Minibinder variants against an ester cyclase from Gammaproteobacteria

Target sequence: MPTNEEIVREACHVIWTEGQTDKVADYYAEDFQADYPMTNWGEGLEGVRNLAKEVRIGLPDYREEIKLLLDSGDYIIVELLIHGTHTGPLGNMPPTGKAVSFRDVTILKLRNGKIIEQRGLSDHLSLFQQLGVTAIPPAS

Starting binder sequence: SEVEELIEEFKEVLEKYGEEKDKLKRAVLYVKLMEIMTKLFIIFMYLAFGNPNSPEKQKEGQELYEQMVELEEELDRKRN

Predicted complex (target, then binder):
Amino acid sequence: MPTNEEIVREACHVIWTEGQTDKVADYYAEDFQADYPMTNWGEGLEGVRNLAKEVRIGLPDYREEIKLLLDSGDYIIVELLIHGTHTGPLGNMPPTGKAVSFRDVTILKLRNGKIIEQRGLSDHLSLFQQLGVTAIPPAS
Amino acid sequence: SEVEELIEEFKEVLEKYGEEKDKLKRAVLYVKLMEIMTKLFIIFMYLAFGNPNSPEKQKEGQELYEQMVELEEELDRKRN
Repeated sequence: MPTNEEIVREACHVIWTEGQTDKVADYYAEDFQADYPMTNWGEGLEGVRNLAKEVRIGLPDYREEIKLLLDSGDYIIVELLIHGTHTGPLGNMPPTGKAVSFRDVTILKLRNGKIIEQRGLSDHLSLFQQLGVTAIPPAS
Repeated sequence: SEVEELIEEFKEVLEKYGEEKDKLKRAVLYVKLMEIMTKLFIIFMYLAFGNPNSPEKQKEGQELYEQMVELEEELDRKRN
């Protein structure tokens, strides 16, 4: 049986780096819930599939580098460095052509070998700067 | 103000983060730093984009943005 750490490492690789979104149910529970302040994960497995597809539309070479992983039993804490090149639309941002890397810190809860909860924070400021936003748009 | 309180809290947590050697405790402090920065970023977005006809709000947003960049640079130096 894979450990919770192995499950999380493999999900980062298979789902998020390789983009094999048809395999989401191998790693995530049907009742999966996410809590990210500025990222809409949607609901359950379909939410994960859709988000994984959306990030690859904006960043076709999207990949996740694990900088730190701490196994605390049912909880896994991960510090990711996310990489990509912004050549497609990403949310309301038209493509900028910029290569980006930014941190994401996340806490995953697992039950019975599946990820049931994920809470996290992305480094939005760093991403914002790298996309070339250096000044606030004029008022009028 | 809320912004001043958040910046002060960030700096306090950042000092603890810079001194902490235990990997788990350090990760917890880093999550707290990212939480505070996210709150500041939400306020920045409101100031910058929530008030398109207010030069005063946009000036506040620019000042906050510059402070946030300074805080992030300080974090990068401590992250090693």

All structures and binding effects here were predicted, not measured, and may be mistaken.

Variant 1. With E35V/Y65N in the binder, computed binding went down. Y65 had rested against target L125 and F128 and hydrogen-bonded to the backbone of target V133, while E35 had only grazed target L121. The variant could not be placed reliably on the target. Asparagine may have been too short and polar to replace the aromatic ring.

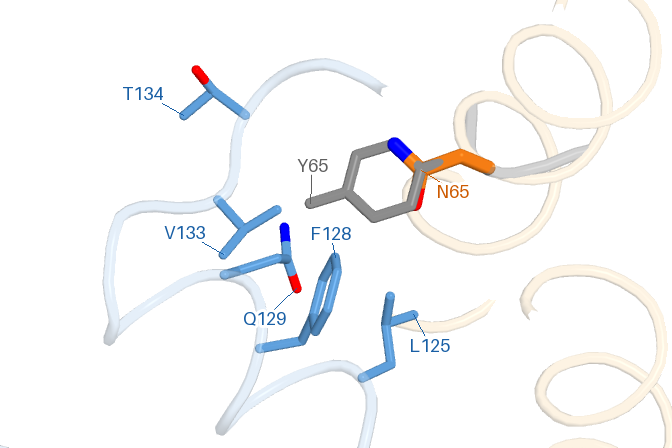
Y65N overlaid on the parent pose near target L125, F128 and V133, with the old side chain gray, the new one orange and target residues blue. In every panel, a dashed line is a polar contact in that particular model; the discussion ignores those that don't recur across predictions.

Variant 2. A27Q/Y30R/E35K/F49R underperformed the parent sequence in silico, and its binding mode was uncertain. Y30 had lain against target E79 and V105, and F49 against target F128 and P137; A27 and E35 had made only slight contact. Trading two aromatic rings for charged arginines probably suited these largely nonpolar surfaces poorly.

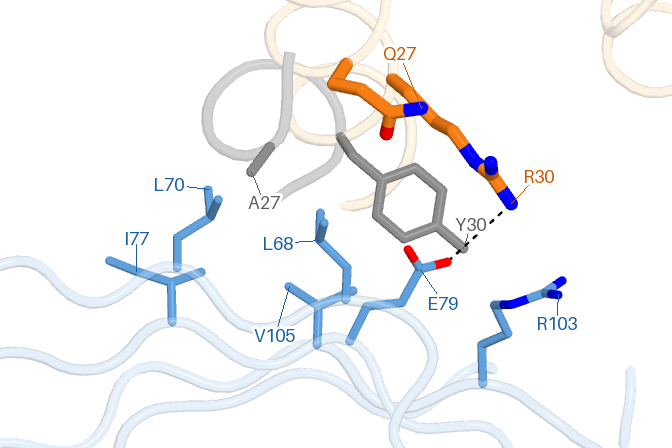
Y30R and A27Q near target L70, I77, E79 and V105.

Variant 3. A27P/F49W/R79N was predicted to destabilize the complex. It removed the like-charge pairing of binder R79 with target R103, but no dependable pose emerged. Proline may have distorted the binder's second helix near target I77, or tryptophan may have been too bulky beside target F128 and P137.

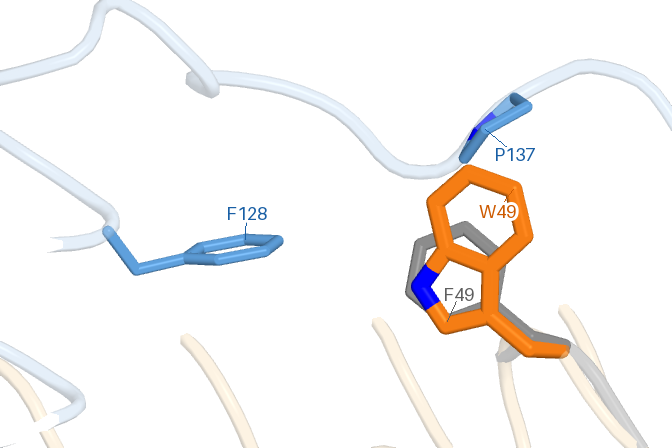
F49W overlaid on the parent pose beside target F128 and P137.

Variant 4. V31A/Q62E lowered computed binding and left the docking unresolved. V31 had touched V105 on a target strand, and Q62 had touched I136 in a target loop. Alanine offered less nonpolar surface and glutamate introduced a charge, and either could have weakened a hydrophobic contact.

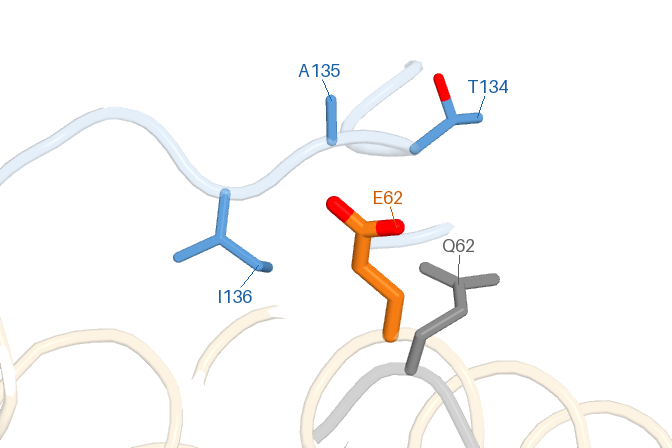
Q62E near target T134, A135 and I136.

Variant 5. L24D/I42A also underperformed in silico. L24 had brushed target L70 and I77, and I42 had sat against target M38. The model gave no trustworthy arrangement for the variant. A carboxylate facing aliphatic side chains and a shortened contact with methionine were both plausible costs.

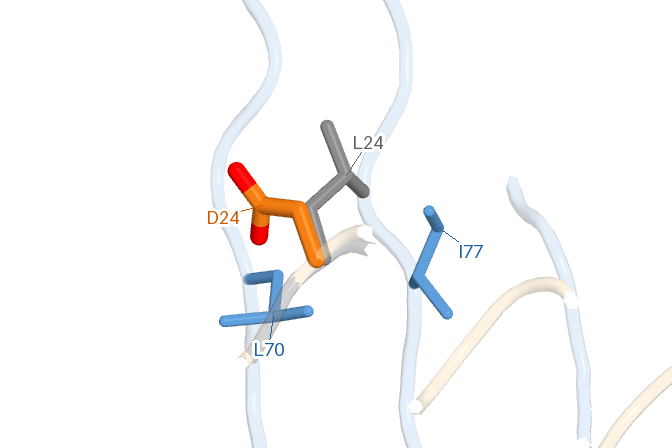
L24D overlaid on the parent pose near target L70 and I77.

Variant 6. For F41W/M45F, computed binding fell. Binder F41 had nestled among target M38, H124, L125 and F128, with M45 just reaching the same F128. Two larger side chains, one helical turn apart, may have crowded this site, although the pose was too uncertain to show it.

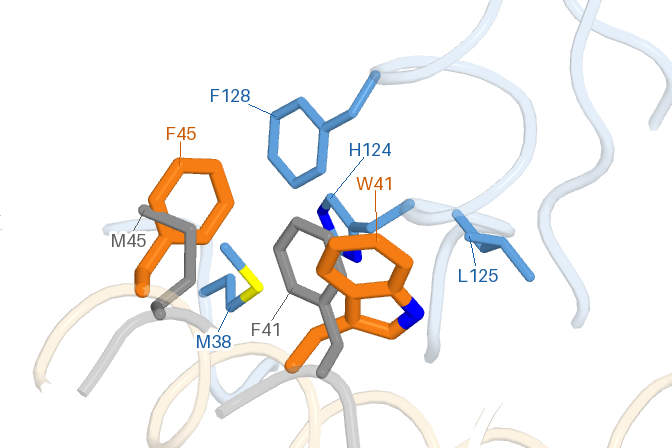
F41W and M45F beside target M38, H124, L125 and F128.

Variant 7. E70V/E72S was predicted to stabilize the complex greatly and became the parent sequence. E72, on the binder's third helix, had touched target L125 while lying close to the negatively charged target D123. Serine barely reached L125 but removed the like charge, a likely source of the gain. Binder position 70 had no steady target contact as either residue, though its share could not be separated. Elsewhere, binder K23, A27 and V31 gained contacts with target L70, I77 and I107, respectively. F49 lost target P137, and Y65 lost its hydrogen bond.

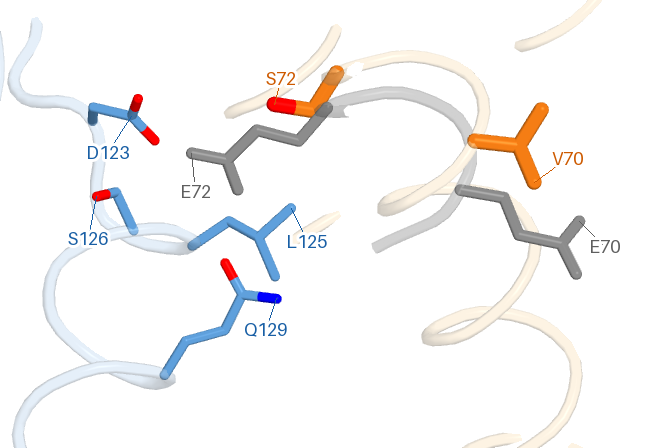
E72S and E70V, shown with target D123, L125, S126 and Q129.

Variant 8. E5R/I42M/F44W outperformed the parent sequence in silico and was carried forward. F44 had contacted target F128; tryptophan kept that contact and extended to T134 and A135 in the adjoining target loop. M42 met target M38 as isoleucine had, and position 5 stayed off the interface. The broader ring may have outweighed the accompanying losses: binder F49 and Y65 both left target F128, and Y65 also left target Q129.

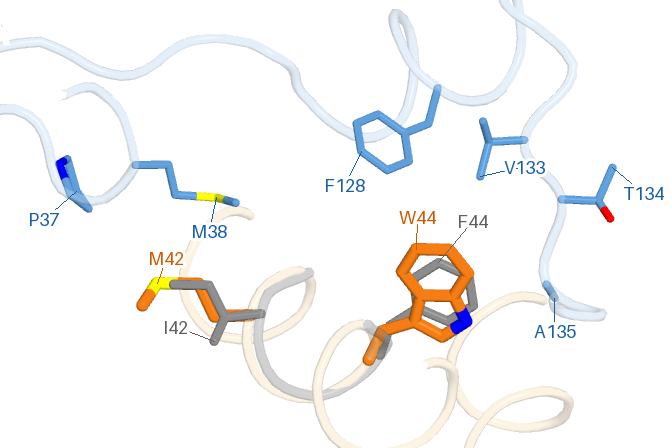
F44W and I42M near target M38, F128, T134 and A135.

Variant 9. A27D/M34Q/F41N/M68F sent computed binding down sharply, with no reliable pose. M34 had spanned target V105, L121, S122 and D123, F41 had occupied the site between target M38 and F128, and A27 and M68 had met target I77 and L125, respectively. Making three nonpolar contact residues polar or charged probably undermined the hydrophobic face of the second helix.

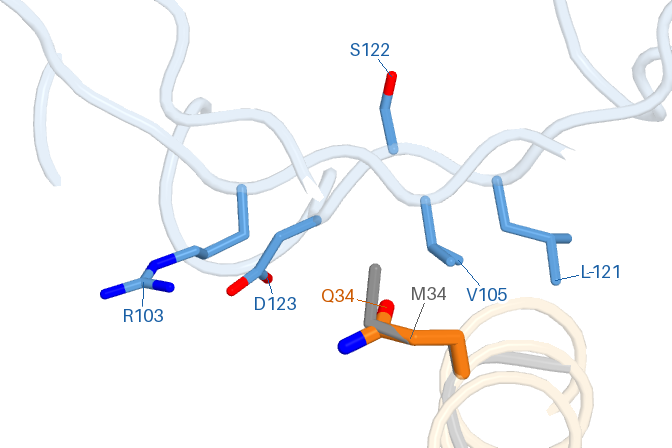
M34Q overlaid on the parent pose near target V105, L121, S122 and D123.

Variant 10. V28I/L47F/R79M was predicted to destabilize the complex. Methionine kept the contact with target R103 without arginine's like charge, and positions 28 and 47 had no lasting target contact before or after. Binder Y65 lost its contact with target A135. These changes did not clearly explain the decline.

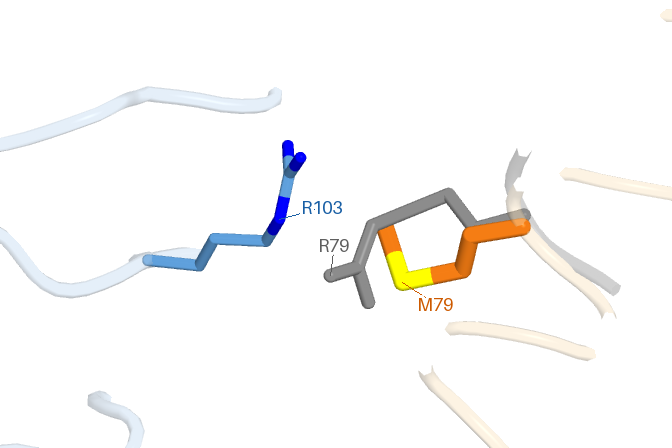
R79M beside target R103.

Variant 11. E35K/F41W/Q62M underperformed by a wide margin in silico, and its placement was unclear. E35 had lightly touched target L121, and Q62 target A135 and I136. As in variant 6, tryptophan may have fitted poorly where F41 had met target M38, H124, L125 and F128, though the charge reversal at position 35 could also have mattered.

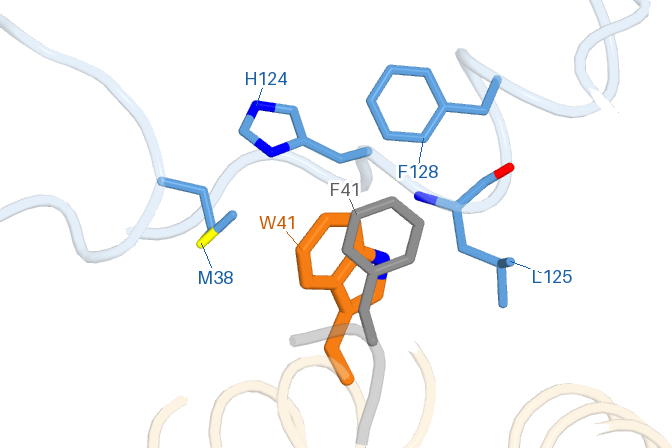
F41W among target M38, H124, L125 and F128.

Variant 12. Computed binding dropped steeply with M34I/A48S/Q62M, which found no convincing orientation on the target. A48 and Q62 had been marginal contacts near target A135, whereas M34 had stretched across target V105, L121, S122 and D123. Isoleucine is also hydrophobic, so any cost at position 34 probably came from its shorter, branched shape.

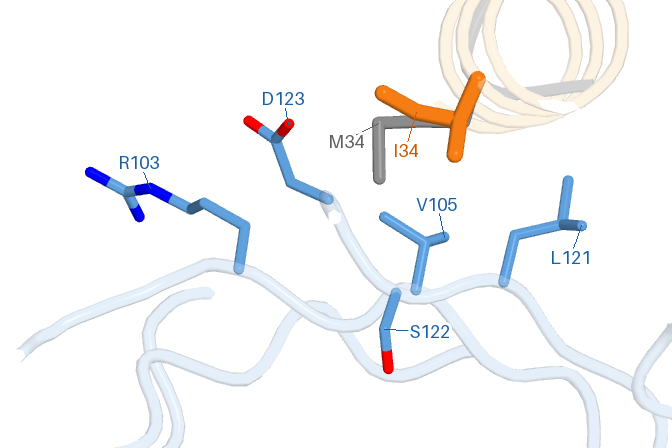
M34I near target V105, L121, S122 and D123.

Variant 13. L24H/Y30R/F41V/A48M was predicted to destabilize the complex severely. L24 and A48 had only skimmed the target, but Y30 had covered target E79 and V105, and F41 had sat against target M38, H124, L125 and F128. Losing both rings was the likeliest cause, although no pose was firm enough to inspect.

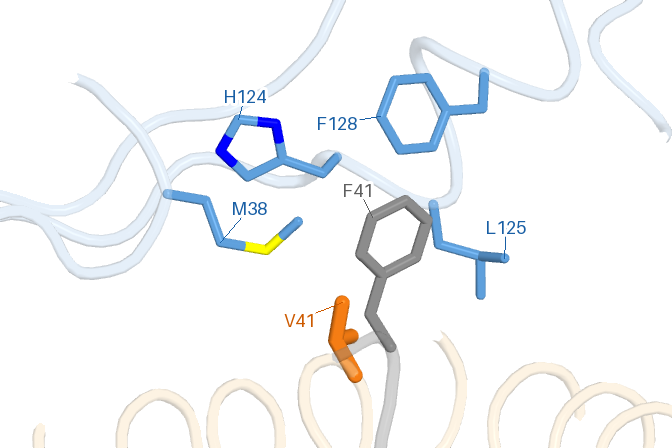
F41V among target M38, H124, L125 and F128.

Variant 14. With S1N/E12S/V28I/K32R, computed binding went up, and this became the parent sequence. None of the four positions contacted the target steadily before or after, so the contacts did not explain the gain. An effect on the binder's own helices was possible.

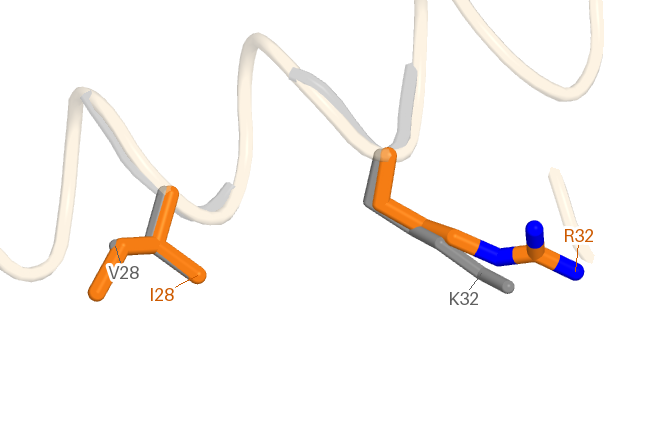
V28I and K32R, with no target residue close enough to be drawn.

Variant 15. F41T/M68F/R79M fell far below the parent sequence in silico. Threonine kept phenylalanine's contacts with target M38 and L125 but lost target H124 and F128, suggesting that it underfilled the site. F68 still met target L125, and M79 target R103. Binder A27 lost target I77, and W44 shifted from target F128 to L125. New contacts from binder F49 to target P138 and binder Y65 to target Q129 apparently did not compensate.

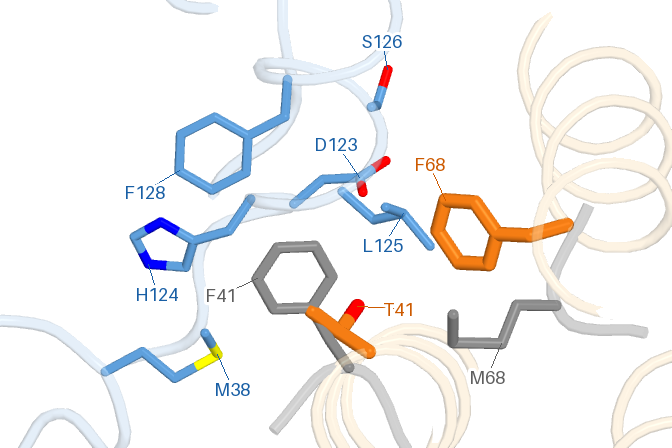
F41T and M68F near target M38, H124, L125 and F128.

Variant 16. M34F/A48V reduced computed binding. Phenylalanine retained all of methionine's partners and added target R103, while valine lost alanine's faint contacts with target A135 and P137. Binder Y30 gained a hydrogen bond to target E79, and Y65 reached target Q129. The added contacts left the decline unexplained, though a rigid ring may have fitted less comfortably than flexible methionine.

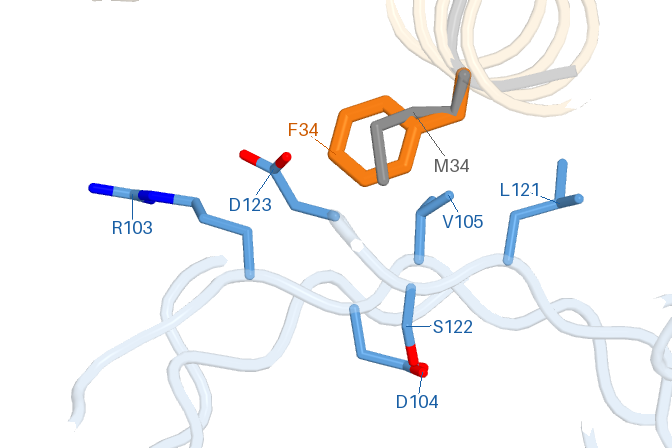
M34F near target R103, V105, L121, S122 and D123.

The best design was variant 14, which combined its own mutations with those of variants 7 and 8. It far outperformed the starting binder in silico, and its interface was modelled with confidence.

Final binder sequence: NEVERLIEEFKSVLEKYGEEKDKLKRAILYVRLMEIMTKLFMIWMYLAFGNPNSPEKQKEGQELYEQMVVLSEELDRKRN

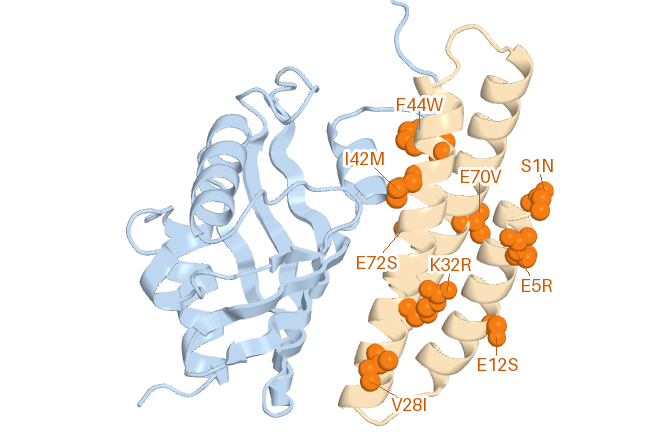
The final complex, with the target pale blue, the binder pale orange and side chains that differ from the start shown as orange spheres.

The predictions favored a largely hydrophobic face on the binder's second helix. At its center were phenylalanine at 41, against target M38, H124, L125 and F128, and methionine at 34, across target V105 and L121 to D123. Every variant that replaced either did worse, although each also carried other mutations. Binder K23, A27, Y30 and V31 covered the target strands at L70, I77, E79, V105 and I107, and binder E35 formed a salt bridge with target R119. Binder T38 and M42 met target M38. Nonpolar W44, M45 and F49, with Y65 and M68 from the third helix, covered target L125, F128 and the loop from V133 to P137.

The predictions also favored a small neutral residue over glutamate at binder position 72, near target D123, and a broad aromatic at 44. They disfavored variants that put charges at 24, 27, 30 or 49, replaced E35, or resized the side chains at 34 and 41. Removing a like charge was not always enough: binder R79 remained beside target R103, and no variant that replaced it improved computed binding.